# Antibody substitutions against ribosomal protein uL23

The target is uL23, a protein of the large ribosomal subunit, from a Planctomycetota bacterium. Its site combines loops with short stretches of helix and strand.

Target sequence: MRKVKKPPSASRPCGPVLDPHQVIMAPLITEKMNNMAETSRTYAFQVNPWATKPEIKRAVEILFGVKVSGVRTMNCRGKTRSYRFRLGRLSHWKKAYVTLDPESKPIELF

The binder is an antibody Fv, numbered sequentially along each chain.

Starting design: VH: QVQLQQPGTDLVKPGASVKLSCKASGYIFTFYNMHWVKQRPGQGLEWIGNINPGNGDTNQNEKFKNKATLTVDKSSSTAYMHLSSLTSEDSAVYYCAIMTRGRDYWGQGTTLTVSS VL: DIVMTQSQKFMSTSVGDRVSVTCKASQNINKDVAWYQQKPGQSPKALIYSASNRASGVPDRFTGSGSGTDFTLTISDVQSEDLTEYFCEQDYSETLTFGGGTKLEIK

In silico complex, binder last:
Amino acid sequence: MRKVKKPPSASRPCGPVLDPHQVIMAPLITEKMNNMAETSRTYAFQVNPWATKPEIKRAVEILFGVKVSGVRTMNCRGKTRSYRFRLGRLSHWKKAYVTLDPESKPIELF
Amino acid sequence: QVQLQQPGTDLVKPGASVKLSCKASGYIFTFYNMHWVKQRPGQGLEWIGNINPGNGDTNQNEKFKNKATLTVDKSSSTAYMHLSSLTSEDSAVYYCAIMTRGRDYWGQGTTLTVSS
Amino acid sequence: DIVMTQSQKFMSTSVGDRVSVTCKASQNINKDVAWYQQKPGQSPKALIYSASNRASGVPDRFTGSGSGTDFTLTISDVQSEDLTEYFCEQDYSETLTFGGGTKLEIK
């Protein structure tokens, strides 16, 4: 069958600037029931598996007009919860936790 | 001000096909699956399927696998549902919707009438 | 597919009463249930998601409960505008399914 693309390594050279919509694929948090945004200014996103932390930071800042102080990423496997909210599911996908500067406005999805 | 704009009515003949539209605005189109829901007059809600507007992937109710085809046009932020081989059983209101952890947003629905 | 059964198609109640609408899933779906309200001629409106979380702007008189296979939407202090139709819906699987609906009517 077709080849499954592997995530890039941590040392992958920077390529051309990706469109922010190609980098940030979906929010994993919402307006309520996610204390991380309220308590630590941290938001979760499903991101392009090829995206680097600097690309994720830049894309979030461009899309939302915010200031990012930190990005953490994880490679994830398996089904995400609740199909009502999620854009499809890959066998392997990448999650980013994006922390805003204390002075930054919050992220607003709407 | 999230909006999902659907035409109010569409009138078609049996055996024909129709392409129903849902134009989205007020949010990032690629962040949320677009869901399609059927409701026949006086009946309950029936989930048809959804589409990931970022990559075009779909999940569909098996009942509609050979009836409905879901597509998107990212450049116009518009979702489409193509219904084929129309019969009177396809006469219904068709809704598009996005579902978020805060609230849902639904179009007003398109009333499709398949005249015999 | 996961079948969602609302055993009562109609329920009679009065303004000021407390009423409970039930929904039973054909298998364990954890808490992956939403509840919708639909007034005649209008689009559905989400009331509850994840069995018990109230959607934005929904009055406190709407509460959801249950886990596994048995789920309940409770309306306390029923108002006249609540006398309409309610649907449960599961999102445990890739194929979302709705219950058949329950219409609340004045006694």
């Amino acid at each position: 069958m077709r080849k499954v693309k592997k995530p890039p390594s941590a040392s992958r050279p920077c390529g051309p600037v990706l469109d922010p919509h190609q980098v940030i694929m979906a929010p994993l948090i919402t307006e309520k029931m996610n204390n991380m945004a309220e308590t630590s200014r941290t938001y979760a996103f499903q991101v392009n598996p090829w995206a680097t932390k600097p690309e994720i930071k830049r894309a979030v800042e461009i899309l939302f007009g915010v200031k990012v102080s930190g990005v953490r990423t994880m490679n994830c496997r398996g089904k995400t919860r609740s199909y009502r909210f999620r854009l499809g599911r890959l066998s392997h996908w990448k999650k980013a936790y994006v922390t805003l500067d204390p002075e930054s406005k919050p992220i607003e999805l709407f | 001000q999230v909006q999902l704009q659907q035409p109010g009515t569409d009138l078609v003949k049996p055996g024909a096909s129709v392409k129903l539209s849902c134009k989205a605005s007020g949010y990032i189109f690629t962040f949320y699956n677009m869901h399609w829901v059927k409701q026949r007059p006086g009946q309950g809600l029936e989930w048809i399927g959804n589409i990931n507007p970022g990559n075009g992937d779909t999940n569909q109710n098996e009942k509609f696998k050979n009836k409905a085809t879901l597509t998107v046009d990212k450049s116009s932020s518009t979702a489409y549902m193509h219904l084929s081989s129309l019969t009177s059983e396809d006469s219904a209101v068709y809704y598009c919707a996005i579902m978020t952890r805060g609230r849902d947003y639904w179009g007003q629905g398109t009333t499709l009438t398949v005249s015999s | 597919d996961i079948v969602m059964t609302q055993s009562q198609k109609f329920m009679s109640t009065s303004v000021g009463d407390r009423v409970s609408v039930t929904c039973k899933a054909s298998q364990n779906i954890n808490k992956d249930v939403a509840w919708y309200q639909q007034k005649p001629g209008q689009s559905p409106k989400a009331l509850i998601y994840s069995a018990s979380n109230r959607a934005s702007g929904v009055p406190d008189r709407f509460t959801g409960s249950g886990s596994g296979t048995d789920f309940t939407l409770t309306i306390s202090d029923v108002q006249s505008e609540d006398l309409t139709e309610y649907f449960c819906e599961q999102d445990y699987s890739e194929t979302l399914t709705f219950g058949g609906g329950t219409k609340l009517e004045i006694k």

All structures and binding outcomes here are computed predictions, not measurements. Each mutant is compared with the parent, the best design so far.

## VH G to I at position 102; VL L to R at position 96

Up, down or flat: binding after these CDR-H3 and CDR-L3 substitutions?

Prediction: Far down, with no reliable pose. VH G102 has no steady contact, but VL L96 lies against target Y83 and R84. An arginine there may repel R84, though neither substitution is tested alone.

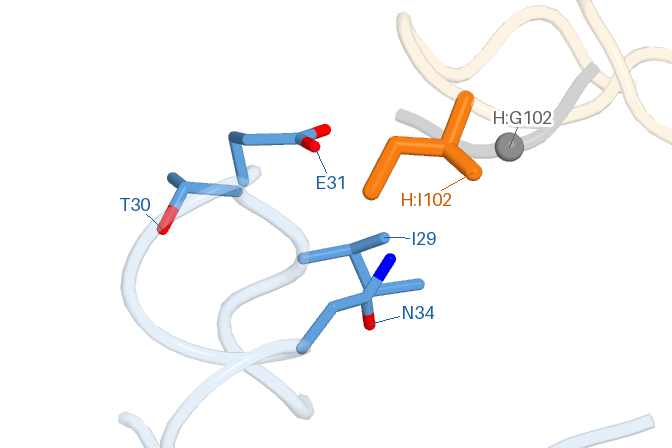
VH G to I at position 102 near target I29, T30, E31 and N34, with old side chains gray, new ones orange and the target blue. In every panel, a dashed line is a polar contact in that particular model; the text goes by what most predictions agree on, which may be fewer bonds.

## VH Y to L at position 27, P to V at 53 and Y to M at 105

How does this trio change affinity for the target?

Prediction: Probably lowers it, and the pose becomes uncertain. In the parent, VH Y27 and Y105 both contact target F110, while VH P53 only grazes target L87. Removing two rings may loosen the hold on F110.

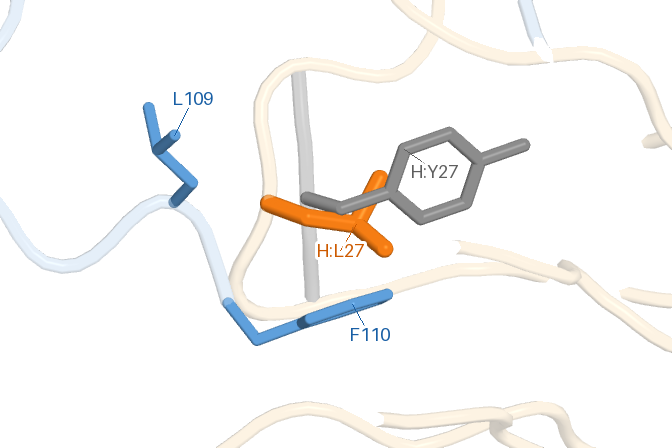
VH Y to L at position 27, with target L109 and F110.

## VH F to Y at position 31 and D to S at 104

Do these substitutions damage the interface?

Prediction: Yes, binding likely suffers badly, and no dependable pose emerges. VH F31 covers target I24, M25, A26, P27, F64 and L109, a hydrophobic patch that may resist a hydroxyl. Serine also cannot make the salt bridge from VH D104 to target R84.

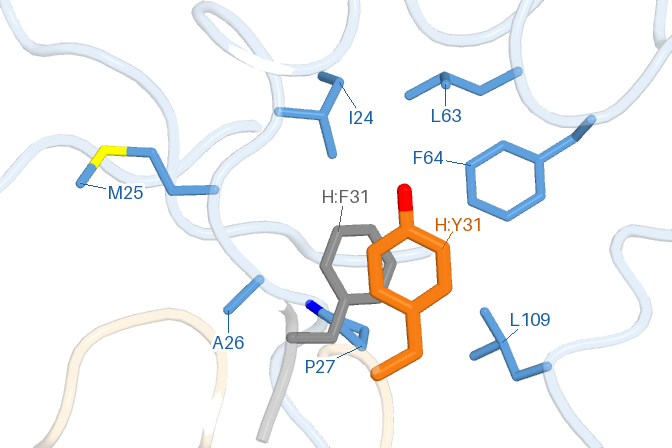
VH F to Y at position 31, with target I24 through P27, L63, F64 and L109.

## VH N to L at position 52; VL A to D at position 34

Is binding diminished in this mutant?

Prediction: Yes, greatly, with the pose unresolved. VH N52 rests on target L87, and VL A34 on target R84. Aspartate might seem a natural partner for arginine, but could crowd a spot that alanine fits.

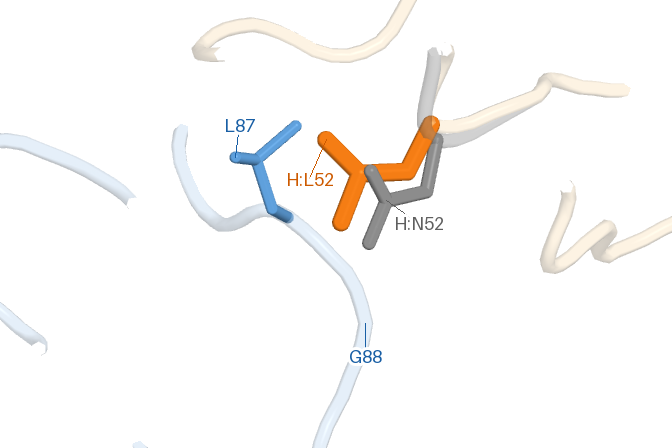
VH N to L at position 52, overlaid on the parent's pose, with target L87 and G88.

## VH G to Y at position 102; VL E to F at position 94

Do two new aromatic rings compromise recognition?

Prediction: Yes, recognition is compromised. VH G102 has no steady partner, and VL E94 lies against target Y83. The mutant cannot be placed reliably, so contacts do not explain the loss.

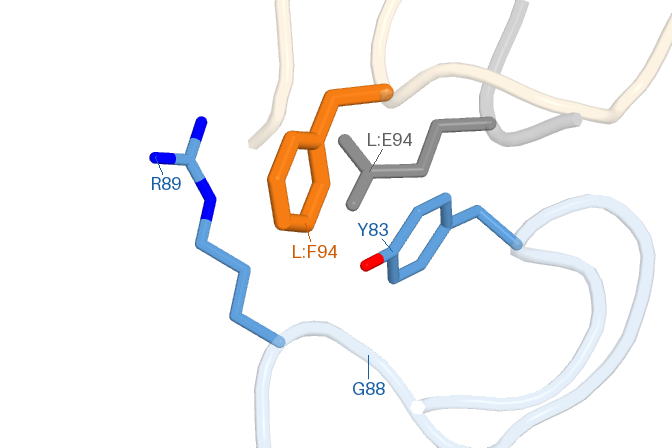
VL E to F at position 94, with target Y83, G88 and R89.

## VH N to W at position 33, N to V at 52 and Y to F at 105

Does this combination improve or worsen binding?

Prediction: Neither; it looks neutral. VH W33 trades a hydrogen bond to the target R86 backbone and contact with L87 for packing against Y83 and R86. VH V52 lets go of L87, while VH F105 keeps target F110. Gains and losses may cancel, and the parent stays.

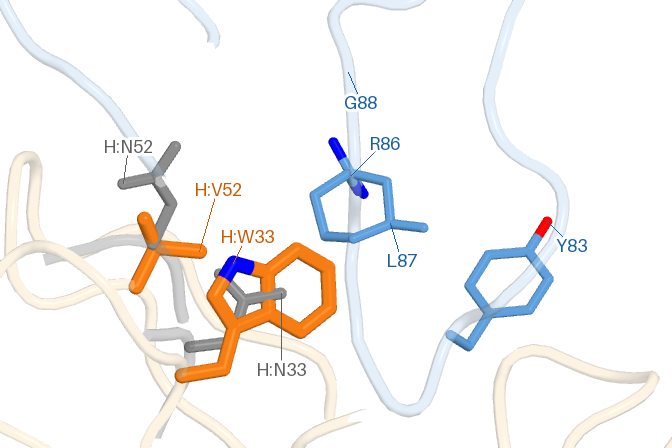
VH N to W at position 33 and N to V at 52, with target Y83, R86, L87 and G88.

## VH I to L at position 28; VL A to Q at position 34

Up, down or flat: binding after these CDR-H1 and CDR-L1 substitutions?

Prediction: Sharply down, without a trustworthy pose. VH I28 contacts target F64, and leucine changes its shape modestly. Glutamine again enlarges VL position 34 beside target R84, consistent with crowding there.

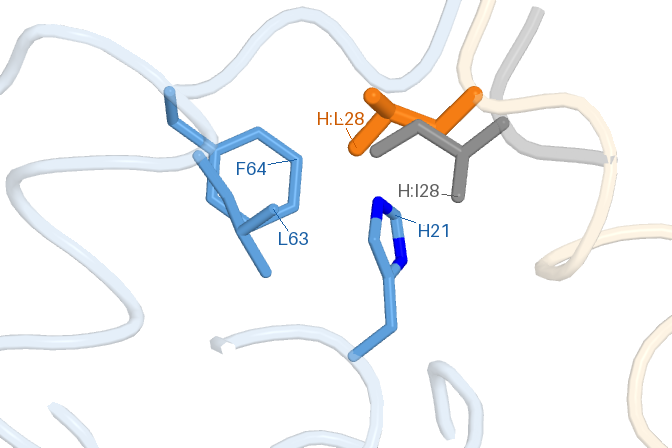
VH I to L at position 28, with target H21, L63 and F64.

## VH F to I at position 31; VL N to H at position 53

How does this pair change affinity?

Prediction: Probably lowers it greatly, leaving the pose in doubt. VL N53, in CDR-L2, has no steady contact, so suspicion falls on VH position 31. Isoleucine is hydrophobic but may not span the patch that phenylalanine covers.

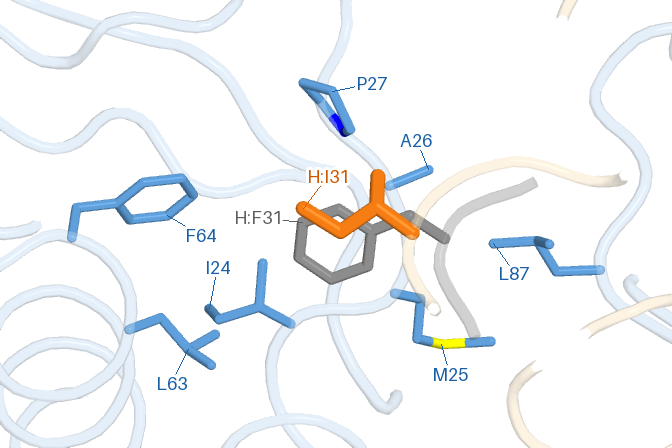
VH F to I at position 31, with target I24 through P27, L63, F64 and L87.

## VH Y to F at position 32 and R to S at 101

Do these substitutions harm the interface?

Prediction: No, they likely benefit binding. VH F32 keeps target P27 and F110 and adds I29, plausibly because a ring without a hydroxyl suits these nonpolar neighbours. In CDR-H3, S101 keeps target F85 but gives up T30, and removes a positive charge facing a basic target. This mutant becomes the parent.

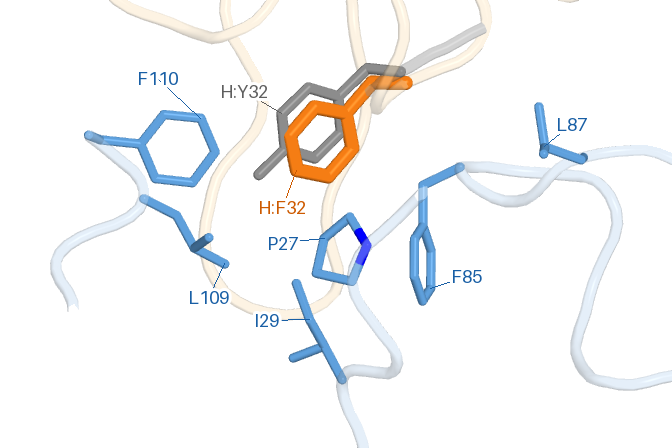
VH Y to F at position 32, with target P27, I29, F85, L87, L109 and F110.

## VH F to S at position 32; VL E to D at position 94

Is binding diminished with these smaller side chains?

Prediction: Yes, diminished. VH S32 retains target F110 but loses P27 and I29, while VL D94 still touches target Y83. The missing ring is the likelier cause.

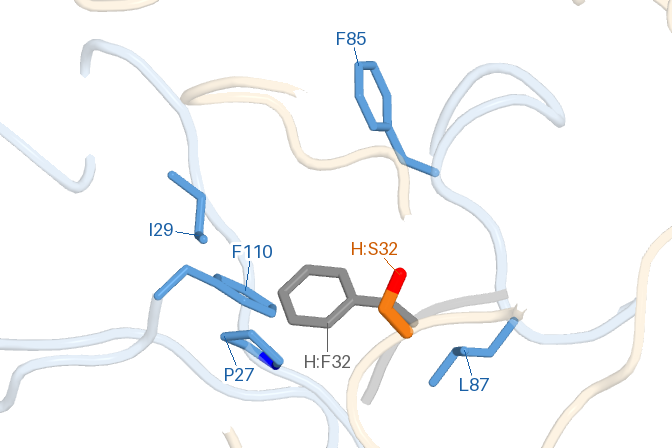
VH F to S at position 32, with target P27, I29, F85, L87 and F110.

## VH F to G at position 31, N to S at 52 and D to S at 104

Does this trio compromise recognition?

Prediction: Yes, severely, and no credible pose remains. Glycine strips the ring from the target's hydrophobic patch, while the serines shorten the side chain beside target L87 and remove a salt bridge to R84. Any of these could contribute.

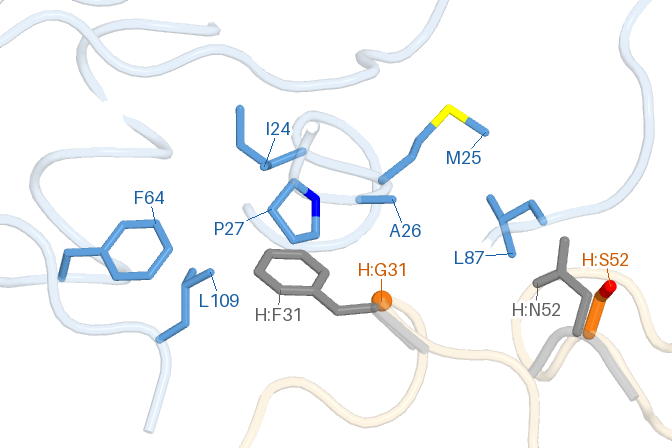
VH F to G at position 31 and N to S at 52, overlaid on the parent's pose, with target I24 through P27, F64, L87 and L109.

## VH N to P at position 33 and G to L at 102

Do these CDR-H1 and CDR-H3 substitutions improve or worsen binding?

Prediction: They improve it. VH P33 exchanges the hydrogen bond to target R86 for packing on F85 and L87. VH L102 reaches target I29, where glycine made no steady contact, and VH N52 gains a hydrogen bond to the L87 backbone. Added hydrophobic contact probably helps, and both substitutions carry forward.

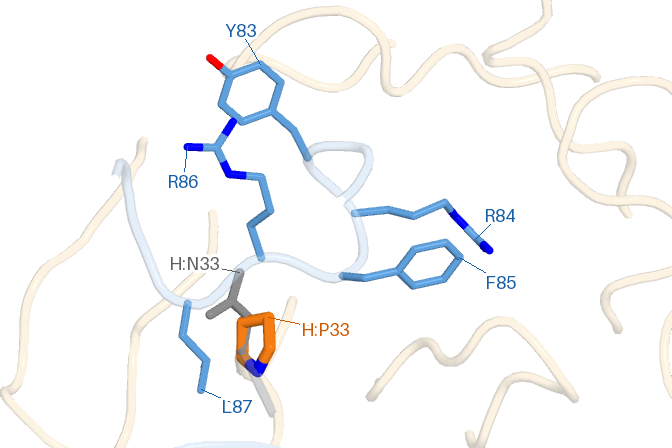
VH N to P at position 33, with target Y83 through L87.

## VH F to I at position 32; VL D to S at position 91

Up, down or flat: binding after this pair?

Prediction: Steeply down, with no convincing pose. In CDR-L3, D91 hydrogen-bonds to target S82 and Y83 and forms a salt bridge with R84, which serine cannot supply. VH position 32 also loses its ring against target P27, I29 and F110.

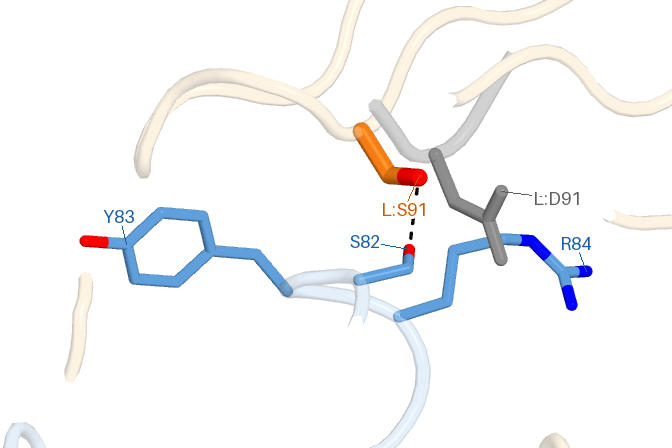
VL D to S at position 91, with target S82, Y83 and R84.

## VH T to M at position 30 and N to L at 52

How do these CDR-H1 and CDR-H2 substitutions change affinity?

Prediction: They probably lower it substantially. VH M30 settles against target H21, which threonine only brushes. VH L52, however, loses the hydrogen bond to the target L87 backbone and most contact with that residue. This may matter, although valine at 52 is tolerated in an earlier combination, before that bond forms.

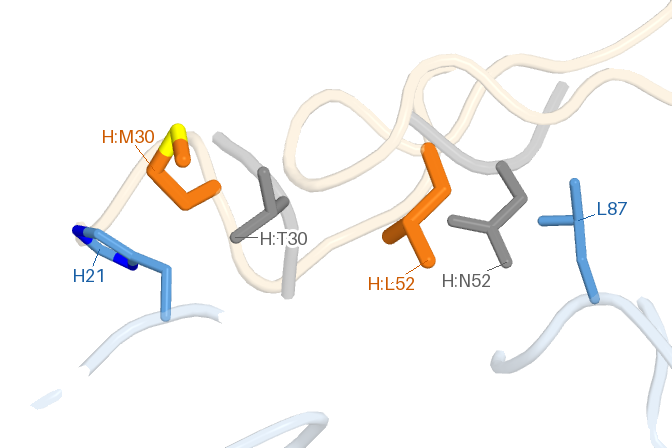
VH N to L at position 52 and T to M at 30, with target H21 and L87.

## VH P to W at position 33; VL E to F at position 94

Do these larger side chains damage the interface?

Prediction: Yes, binding likely suffers heavily. VH W33 keeps target L87 and swaps F85 for R86, while VL F94 keeps Y83 and adds L87. Yet VH N52 loses its hold on L87, and VL D91 its salt bridge to R84. Tryptophan appears in the earlier neutral mutant, so the trouble may be two rings converging on L87.

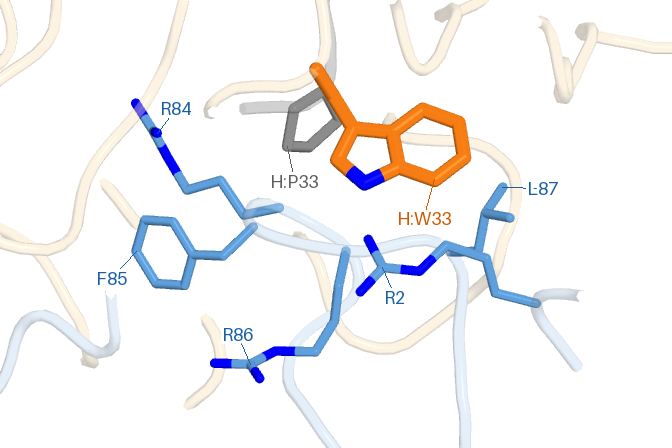
VH P to W at position 33, with target R2 and R84 through L87.

## VH N to D at position 55 and S to P at 101

Is binding diminished in this mutant?

Prediction: No; it is enhanced. VH P101 keeps target F85 and packs against I29 instead of hydrogen-bonding to its backbone, perhaps also stiffening CDR-H3. VH position 55 has no steady contact before or after, but nearby VH D57 and N59 now engage target R89. Both substitutions join the parent.

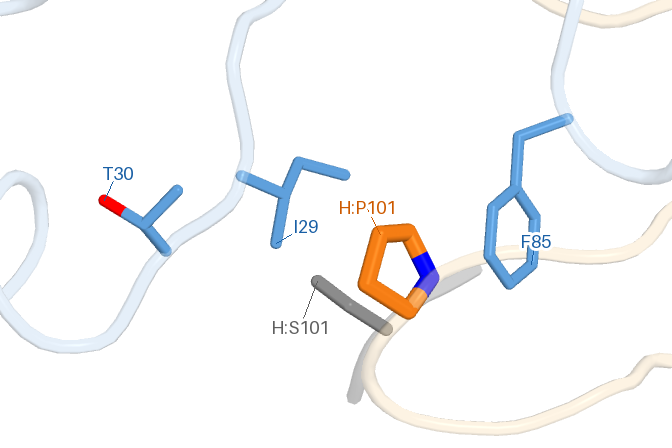
VH S to P at position 101, with target I29, T30 and F85.

## VH D to E at position 104; VL D to Y at position 32 and A to Y at 55

Do these substitutions compromise recognition?

Prediction: No, recognition improves. VH D104 has no steady contact in this parent, and the longer glutamate restores the salt bridge to target R84. VL Y32 lies against target R81 and S82, where aspartate only skims S82. VL Y55 gains a faint contact with target F85. All three carry forward, their individual shares unknown.

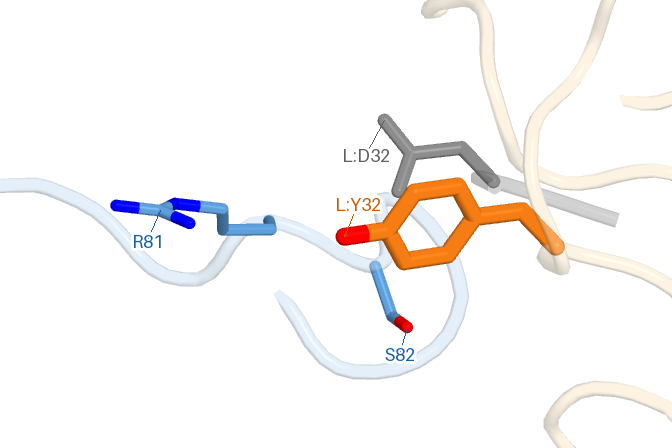
VL D to Y at position 32, with target R81 and S82.

## VH P to D at position 33 and T to G at 100; VL Y to A at position 55

Does this trio improve or worsen binding?

Prediction: Worsens it greatly, and the pose shifts. VH D33 loses target L87, while VH G100 and VL A55 give up light contacts around F85. Hydrogen bonds from VH H35 and N52 to the target R84 and L87 backbones disappear. A charge beside hydrophobic L87 and a more flexible CDR-H3 are plausible causes.

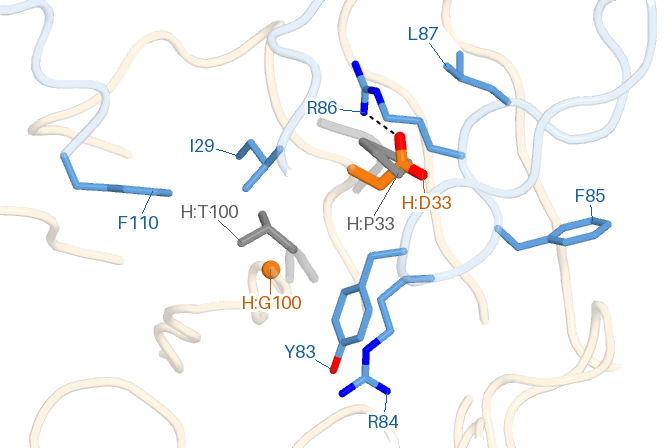
VH P to D at position 33 and T to G at 100, with target I29, Y83 through L87 and F110.

## The design and its interface

The best design carries VH F32, P33, D55, P101, L102 and E104, with VL Y32 and Y55. It is predicted to bind far better than the start.

Final design: VH: QVQLQQPGTDLVKPGASVKLSCKASGYIFTFFPMHWVKQRPGQGLEWIGNINPGDGDTNQNEKFKNKATLTVDKSSSTAYMHLSSLTSEDSAVYYCAIMTPLREYWGQGTTLTVSS VL: DIVMTQSQKFMSTSVGDRVSVTCKASQNINKYVAWYQQKPGQSPKALIYSASNRYSGVPDRFTGSGSGTDFTLTISDVQSEDLTEYFCEQDYSETLTFGGGTKLEIK

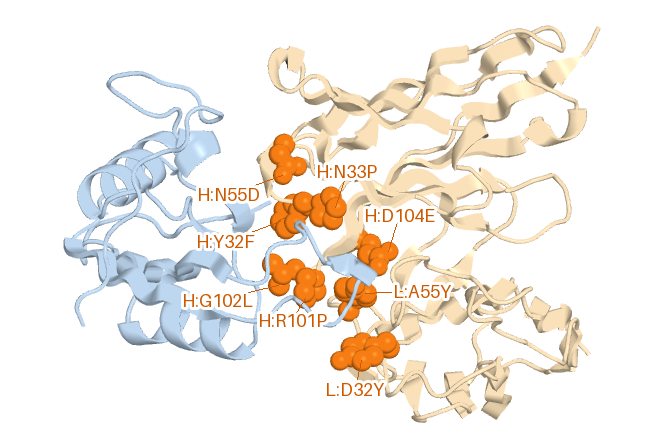
The final complex, target pale blue and binder pale orange, with side chains that differ from the start as orange spheres.

Although no substitution is tested alone, the predictions favor hydrophobic cover for the target's nonpolar surface. Phenylalanine at VH 31 spans target I24 through P27 and F64, while phenylalanine at VH 32 meets P27, I29 and F110. VH Y27 and Y105 flank F110, and VH P101 and L102 cover I29.

Along the target's basic stretch, they favor acidic partners: VH E104 and VL E89 and D91 for R84, and VH D57 and VL E94 for R89. VH H35 and N52 hydrogen-bond to the backbone, compact VH P33 rests on L87, and VL Y32 covers R81 and S82.

The predictions argue against replacing VH F31 or F32, removing acids near target R84, enlarging VL A34, or putting arginine at VL 96, leucine at VH 52 or phenylalanine at VL 94.